# An antibody Fv against a tetratricopeptide repeat protein

## The starting design and its footprint

Our starting design was an antibody Fv set against a helix and the neighbouring loops of a tetratricopeptide repeat protein from sulfur-oxidizing symbionts.

Target sequence: MLKKMTLDELKAELNAINSSDNHTRKIEICTQILELIPEEAKDDKFKAFNDRGSTYANLGEYQKAINDYYQSIQ

Starting Fv: VH: EVQLVESGGVVVQPGGSLRLSCAASGFTIFRYETSWVRQAPGKGLEWVSLIRRYSSTTYYADSVKGRFTISRDNSKNSLYLQMSSLRAEDTALYYCASLYSVRTSDYSYRKDVWGKGTTVTVSS VL: DIQMTQSPSSLSASVGDRVTITCQASQVIDKWLNWYQQKPGKAPKLLIYDASNLYTGVPSRFSGSGSGTDFTFTISSLQPEDIATYYCQQDDYYPLTFGPGTKVDIK

Here is the predicted structure of the unmutated complex.
């Protein structure tokens, strides 16, 4: 059973681990952020998709990275 | 006009398999958390499964875990529920629903879209 | 999983009556509790989200309150079109869970 976090909590954790090698947690946090932001929050949407895409690229998950980069500019 | 339309419900034997489909129109299904919710005849609502927005992360009710698989095909703007090892207690009207939820102090709104449901009957 | 309970399981009231339904969660869910209305033969509709927020287009006679584990749903003046079953639903944990429902009828 997984408790839903608030957007503020997720953003704070992402900032705290952004430079770390914890790629699995970064992906999880960015994914949860995307769940919570409204579509009109373009800056938040861009950042979360871009961060997740970059993390997938670092893992060699290039198709997932490309898909996220595409979504970030939508 | 946002709409969700379920299909694929039929009569099936116990132990059988069935795939339900849910076609979205008027919105992009990838952008919304989408669920299957079922209701046995004369009973309450039971959440079955969901797939999160912008991800491939899925969750299941304990009653269906290991037997049902939710999936989404973005090119067809559709949600699916693959059911296997069906039991009599899976007999229900199955709804497809987008239960979009915003969890922040800065945003206080959501979207709620339900289909009309498709009936699955597990009977010998 | 979070177990949800509702009270009463059913009720009958007159047009114009104040109706109160309660919902309890098996553990703290903060304010992350929704209320749905399901009229006979129809899909459910969201009425109240996050304990107390009225969903778009929902009449103001519907309201909700509570936090933590104890929640209340109120119809200030029951109308004939409010004949339905009402479900609470917690939205704080995956998997999501519904209460068993409260059937509301008119005398």
């Amino acid at each position: 059973m997984l408790k839903k976090m608030t957007l503020d909590e997720l953003k704070a954790e992402l900032n705290a681990i952004n430079s770390s090698d914890n790629h699995t947690r970064k992906i999880e946090i960015c994914t949860q952020i995307l769940e919570l932001i409204p579509e009109e929050a373009k800056d938040d949407k861009f950042k979360a998709f871009n961060d997740r895409g970059s993390t997938y690229a670092n893992l060699g998950e290039y198709q997932k990275a490309i898909n996220d980069y595409y979504q970030s500019i939508q | 006009e946002v709409q969700l339309v379920e299909s694929g419900g039929v009569v099936v034997q116990p132990g059988g398999s069935l795939r339900l489909s849910c076609a979205a129109s008027g919105f992009t299904i990838f952008r919304y958390e989408t669920s299957w919710v079922r209701q046995a005849p004369g009973k309450g609502l039971e959440w079955v499964s969901l797939i999160r927005r912008y991800s491939s992360t899925t969750y299941y009710a304990d009653s269906v875990k290991g037997r049902f698989t939710i999936s989404r095909d973005n090119s067809k703007n559709s949600l699916y529920l693959q059911m296997s090892s069906l039991r009599a207690e899976d007999t229900a009207l199955y709804y497809c629903a987008s239960l979009y939820s915003v969890r922040t102090s800065d945003y206080s709104y959501r979207k709620d879209v339900w289909g009309k449901g498709t009936t699955v009957t597990v009977s010998s | 999983d979070i177990q949800m309970t509702q009270s009463p399981s059913s009720l009958s009231a007159s047009v114009g009556d104040r109706v109160t339904i309660t919902c309890q969660a098996s553990q703290v869910i903060d304010k992350w509790l929704n209320w749905y209305q399901q009229k006979p033969g129809k899909a459910p509709k969201l009425l109240i989200y996050d304990a107390s927020n009225l969903y778009t287009g929902v009449p103001s006679r519907f309201s909700g309150s509570g936090s933590g584990t104890d929640f209340t749903f109120t119809i200030s003046s029951l109308q004939p079109e409010d004949i339905a079953t009402y479900y609470c639903q917690q939205d704080d944990y995956y998997p999501l869970t519904f209460g068993p429902g409260t059937k509301v009828d008119i005398k």

Every structure and every change in binding here came from a computer model, and none was measured. I will mark heavy-chain residues H: and light-chain residues L:, leaving the target's unprefixed. Numbering runs sequentially along each chain rather than following an antibody scheme.

Picture the site as two patches of opposite charge. On the acidic side, H:Arg52 formed a salt bridge with Glu35 and H:Arg53 with Glu39, while H:Tyr54 rested against Leu34 and Phe49. On the basic side, at the target's N-terminus, L:Asp30 and L:Asp92 paired with Lys3, and L:Asp91 with Lys4. CDR-H3 reached across Lys4, Leu7 and Pro38.

## In and around CDR-H2

We begin with a variant carrying two swaps, H:p.Glu33Arg and H:p.Ser56Asp. The glutamate had only grazed Lys4, and the serine had no lasting contact. The pair ranked higher and became the running best.

H:Arg33 now sat near the like charge of Lys4, and H:Asp56 stayed clear of the target, so neither explained the gain directly. Elsewhere, H:Arg52 acquired a salt bridge with Glu28, and the light chain added contacts with Leu2 and Lys4. Perhaps the interface had settled more favorably, but we cannot credit either swap alone.

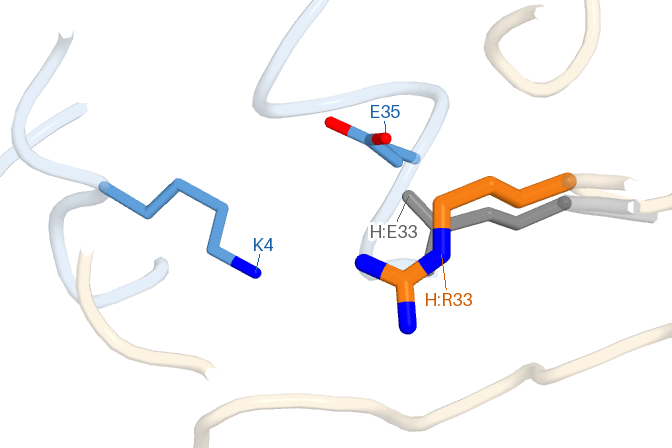
H:p.Glu33Arg is shown near Lys4 and Glu35, with the old side chain gray, the new one orange and target residues blue. Only one of the repeated predictions is pictured each time, with dashes for its possible hydrogen bonds; the text follows the consensus of the predictions, so the two can differ.

Next came H:p.Ser55Gly, at a serine that lightly brushed Thr31 and the target's Arg52. Computed binding went down sharply, and the model could not place the Fv with confidence. Such faint contacts hardly account for that. Glycine frees the backbone, so my inference is that serine helped hold CDR-H2 in shape.

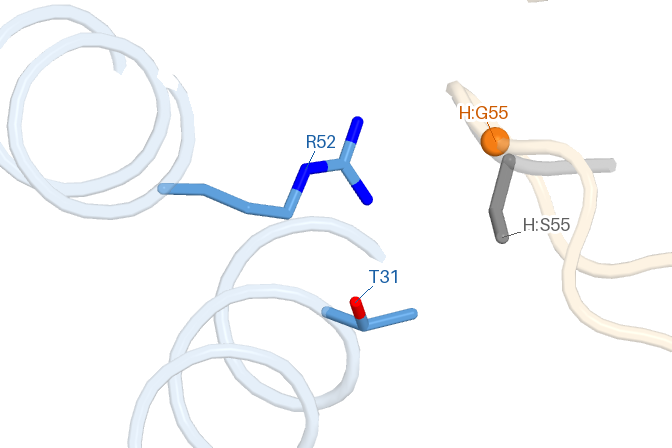
H:p.Ser55Gly is shown beside the target's Thr31 and Arg52.

H:p.Ser55Gly then appeared together with H:p.Ser105Lys, which replaced a CDR-H3 serine that had no regular partner on the target. This variant ranked far below the running best, with no reliable pose. The glycine had done as much alone, so we learned little about the lysine.

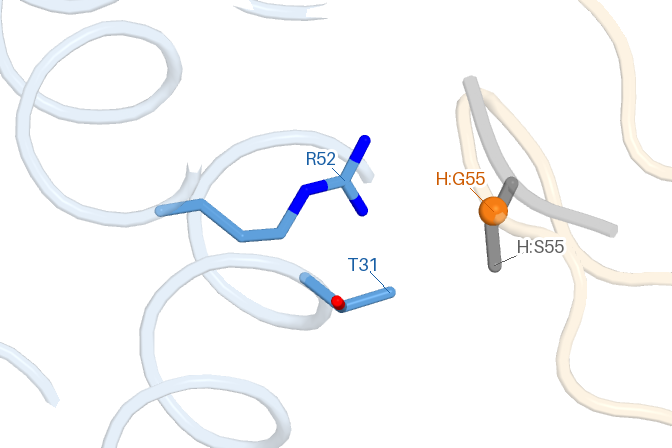
H:p.Ser55Gly is drawn with Thr31 and Arg52 of the target.

Now consider H:p.Ser55Tyr with L:p.Asp92Glu. The serine lay at the edge of Thr31 and Arg52, while the aspartate packed against Lys3, paired with its charge and made a backbone hydrogen bond with Lys4. The ranking fell a long way, and the pose became uncertain. Tyrosine may have crowded the loop, or the longer glutamate may have fitted Lys3 poorly despite keeping the charge.

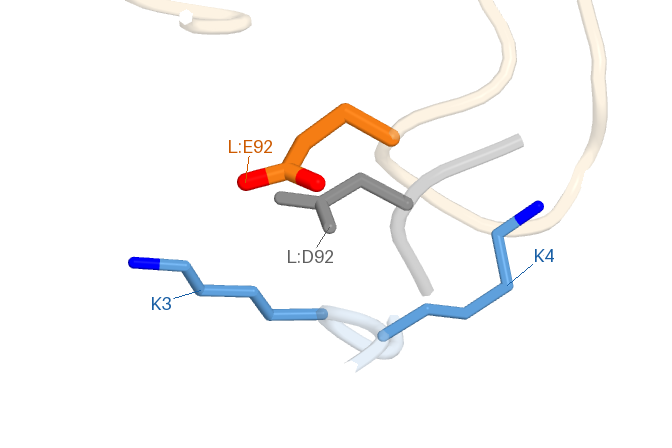
L:p.Asp92Glu is shown next to Lys3 and Lys4.

## The heavy chain's arginines and their neighbours

The next variant combined H:p.Arg103Tyr and L:p.Asp91Val. The arginine had lain against Lys4 and Leu36 and hydrogen-bonded to the backbones of Lys4 and Leu7. The aspartate had held Lys4 by a salt bridge and a hydrogen bond. Computed binding went down steeply, and no trustworthy pose emerged. Valine cannot pair with a lysine's charge, and changing both neighbours of Lys4 may have released that end of the target.

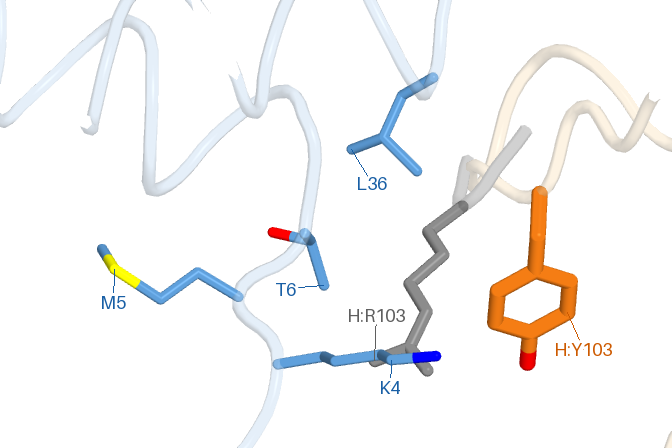
H:p.Arg103Tyr is shown among Lys4, Met5, Thr6 and Leu36.

On the acidic side, H:p.Arg53Val was paired with H:p.Val102Asp. H:Arg53 had bridged to Glu39, leaned on Glu35 and hydrogen-bonded to the backbones of Leu34 and Ile37, while H:Val102 touched Leu36. The result ranked much lower, without a dependable structure. Either swap could have been costly: one removed a long hydrogen-bond donor, and the other put a charge against a leucine.

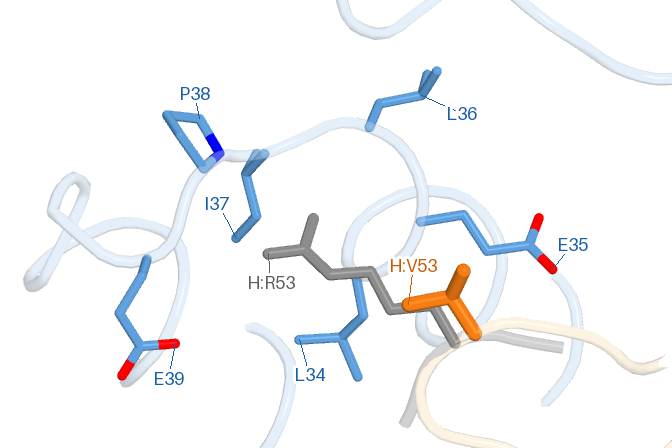
H:p.Arg53Val is shown along the target stretch from Leu34 to Glu39.

H:p.Arg31Ser was made alone. In the running best, this arginine packed against Glu39 and formed a salt bridge with it, though it also lay near the positive Lys45. The swap ranked lower, and the model was unsure how the partners met. Presumably the attraction to Glu39 had been worth more than any repulsion from Lys45.

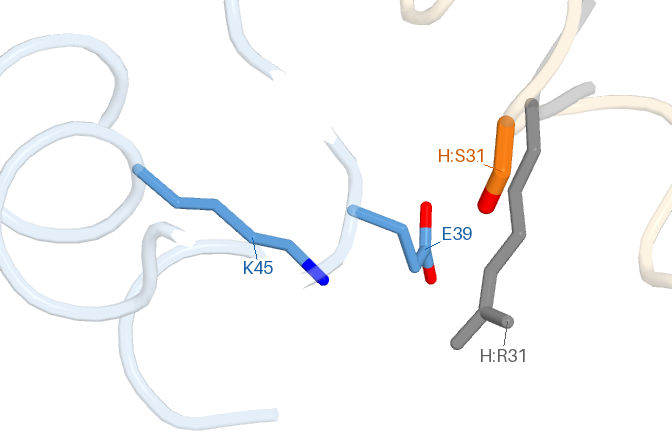
H:p.Arg31Ser is shown with Glu39 and Lys45.

Then we had H:p.Arg52Ser with H:p.Ser101Asn. H:Arg52 had paired with both Glu28 and Glu35 and rested on Thr31, whereas H:Ser101 only skimmed Glu35 and Leu36. Computed binding went down.

The new serine scarcely reached Thr31. H:Asn101 did hydrogen-bond to Glu35, H:Arg33 formed a salt bridge with that glutamate, and H:Ser55 hydrogen-bonded to the target's Arg52. Apparently these additions could not make up for the missing arginine.

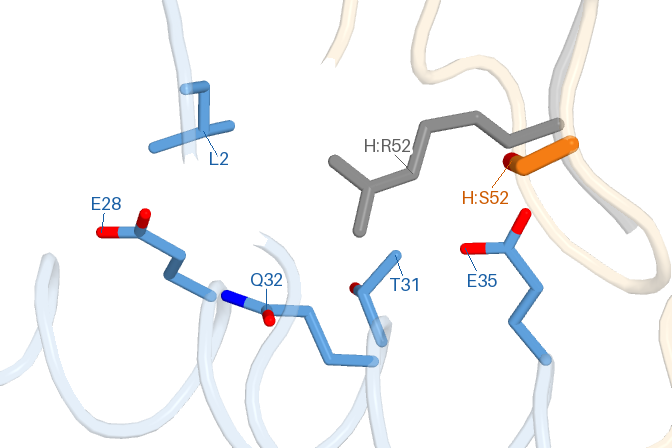
H:p.Arg52Ser is shown facing Glu28, Thr31 and Glu35.

## Where CDR-H2 and CDR-H3 met the target

Another variant joined H:p.Ser55Arg to H:p.Tyr100Phe. The serine had its light touch on Thr31 and Arg52, and the tyrosine hydrogen-bonded to the backbone of Ile37. This combination ranked far lower and left the pose unresolved.

Phenylalanine lacks tyrosine's hydroxyl, and the new arginine could have brought bulk and like charge toward the target's Arg52. Every variant that replaced H:Ser55 had now fared badly, although only glycine had been tested alone.

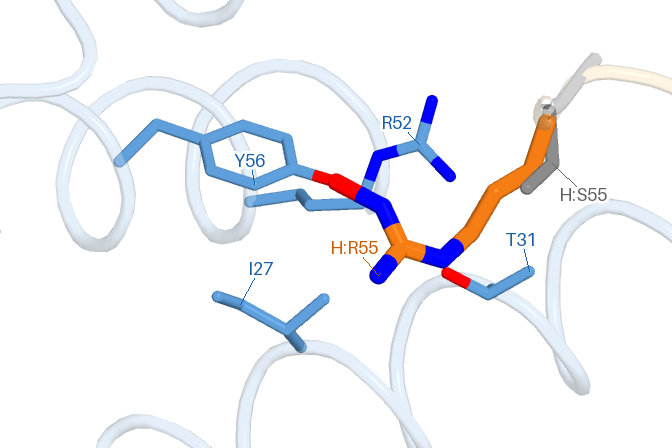
H:p.Ser55Arg is shown near the target's Ile27, Thr31, Arg52 and Tyr56.

H:p.Arg52Ser was also tried by itself, replacing the partner of Glu28, Thr31 and Glu35. It ranked below the running best. The serine made only a glancing contact with Glu35, and the salt bridges were gone. With the swap isolated, we can more safely infer that this acidic helix face suited a long, positive side chain.

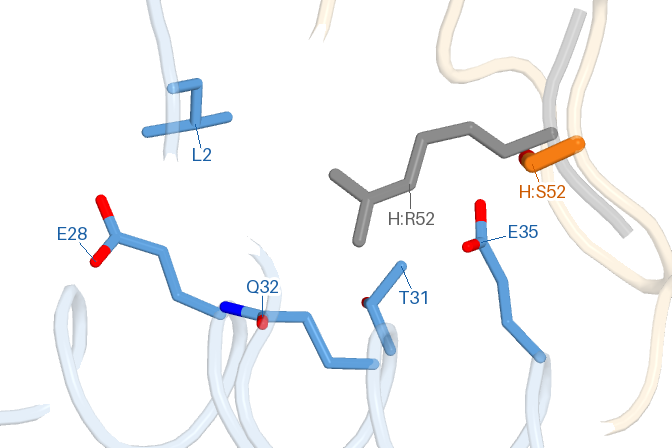
H:p.Arg52Ser is drawn against Glu28, Thr31, Gln32 and Glu35.

What about H:p.Arg103His, at the residue spanning Lys4, Leu7 and Leu36? Computed binding went down. Histidine kept the packing against Leu36 but lost the contacts with Lys4 and Leu7. Arginine's reach and hydrogen bonding seem to have been useful here, even beside a lysine.

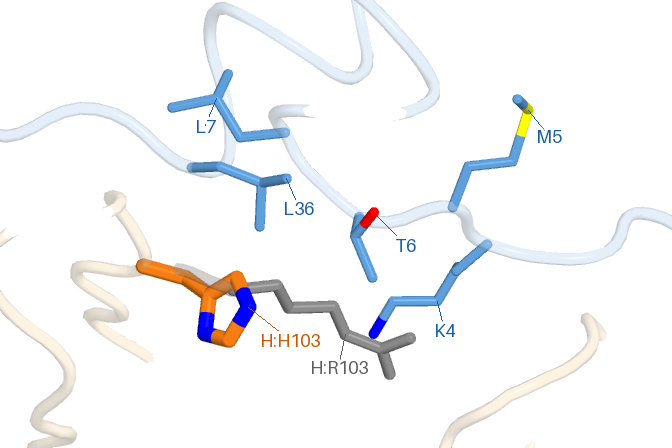
H:p.Arg103His is shown with Lys4, Leu7 and Leu36.

H:p.Arg103Lys changed that same residue, this time alongside H:p.Tyr54Leu. The tyrosine had covered Leu34 and Phe49 and made hydrogen bonds with Glu39 and, through backbone, the target's Arg52. The variant ranked far lower, and its placement was unreliable. Both swaps look mild, but leucine has no ring or hydroxyl, and lysine lacks arginine's broad hydrogen-bonding tip. Either loss might have mattered.

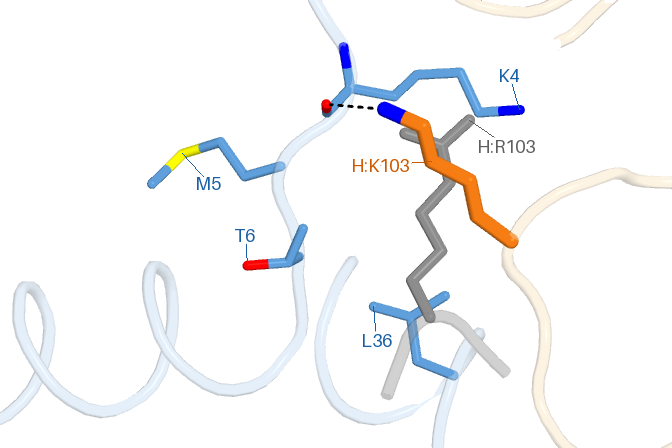
H:p.Arg103Lys is shown near Lys4, Met5, Thr6 and Leu36.

## The bases of the loops and the aromatic patch

H:p.Leu99Thr altered a residue at the base of CDR-H3 that had no sustained contact with the target. Computed binding went up by a large margin, and this variant became the running best.

The threonine did not touch the target either. However, H:Tyr100 now packed against Glu39 and hydrogen-bonded to its backbone, while H:Arg103 gave up its packing and hydrogen bond with Lys4 and gained a backbone hydrogen bond with Leu36. I suspect the smaller, branched residue let the loop settle against the Leu36 to Glu39 stretch.

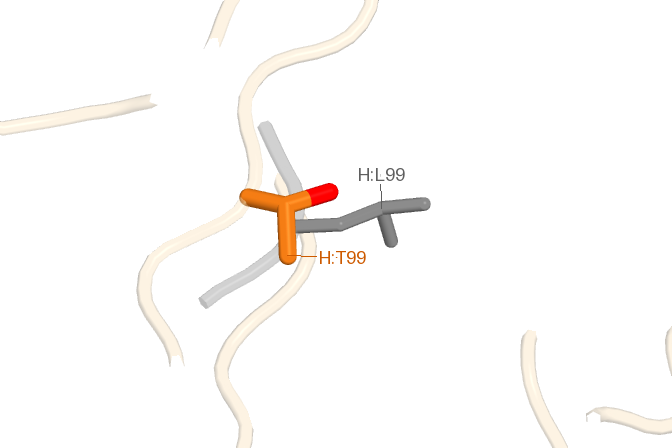
H:p.Leu99Thr is shown with no target residue close enough to draw.

On that background came H:p.Thr34Ser and L:p.Pro95Asp. The threonine had no persistent target contact, and the proline just grazed Met1. Together they ranked higher, and both were carried forward.

H:Ser34 remained out of contact, but L:Asp95 packed against Met1. Nearby, L:Asp92 gained packing against Lys3, and L:Tyr94 against Glu35. Removing the proline may have let CDR-L3 fit more closely, though the heavy-chain swap could also have contributed.

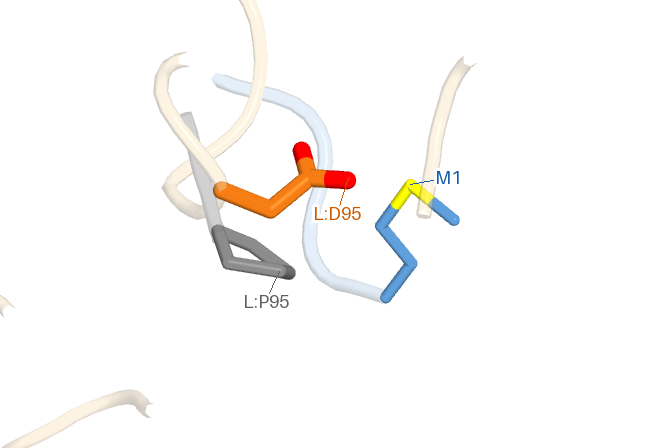
L:p.Pro95Asp is shown beside Met1.

H:p.Tyr54Arg was then combined with L:p.Asp92Ala. The tyrosine had rested on Phe49 and hydrogen-bonded with Glu39 and the target's Arg52. The aspartate had packed and paired with Lys3, and shared a backbone hydrogen bond with Lys4. Computed binding went down a long way.

H:Arg54 packed against Leu34 and Phe49 and formed a salt bridge with Glu39, but it also approached the like charge of Lys45. L:Ala92 kept only the backbone bond. That repulsion, the missing ring or the lost hold on Lys3 could each have outweighed the new salt bridge.

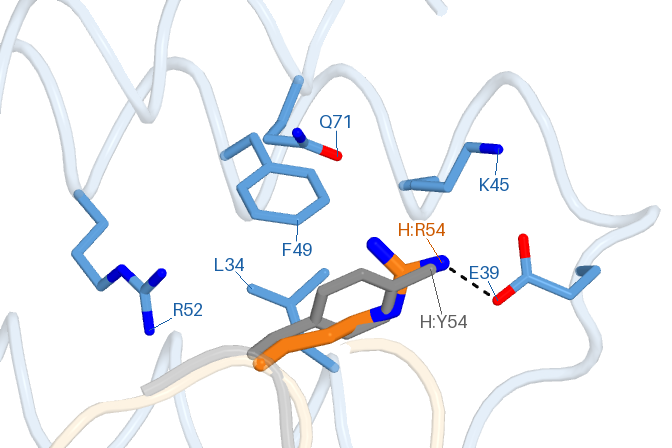
H:p.Tyr54Arg is shown among Leu34, Glu39, Lys45 and Phe49.

## The interface as a whole

The overall best design carried H:p.Glu33Arg, H:p.Thr34Ser, H:p.Ser56Asp, H:p.Leu99Thr and L:p.Pro95Asp. It ranked far higher than the start, and its interface was predicted with confidence.

Its sequence: VH: EVQLVESGGVVVQPGGSLRLSCAASGFTIFRYRSSWVRQAPGKGLEWVSLIRRYSDTTYYADSVKGRFTISRDNSKNSLYLQMSSLRAEDTALYYCASTYSVRTSDYSYRKDVWGKGTTVTVSS VL: DIQMTQSPSSLSASVGDRVTITCQASQVIDKWLNWYQQKPGKAPKLLIYDASNLYTGVPSRFSGSGSGTDFTFTISSLQPEDIATYYCQQDDYYDLTFGPGTKVDIK

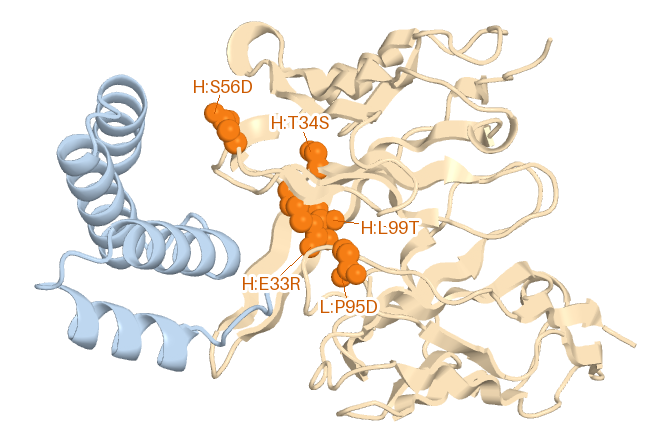
The whole final complex is shown with the target pale blue, the binder pale orange and the side chains that differ from the start as orange spheres.

So what did this target want? The predictions favored long, positive side chains facing its acidic patch: H:Arg52 for Glu28 and Glu35, and H:Arg53 for Glu39, with arginine also preferred to serine at H:31. They favored H:Tyr54 against Phe49, and H:Tyr100, H:Val102 and H:Arg103 along Leu36 to Glu39. At the N-terminus, the best design kept L:Asp30, L:Asp91 and L:Asp92 for Lys3 and Lys4, with L:Tyr93, L:Tyr94 and L:Asp95 covering the chain's tip. Support for H:53, H:54, H:100, H:102, L:91 and L:92 came only from paired swaps, and L:30, L:93 and L:94 were never varied.

The predictions argued against shortening those arginines, stripping the light chain's acidic groups or replacing H:Ser55. They favored keeping the established contacts and adjusting the residues that support the loops, most clearly with threonine in place of leucine at H:99.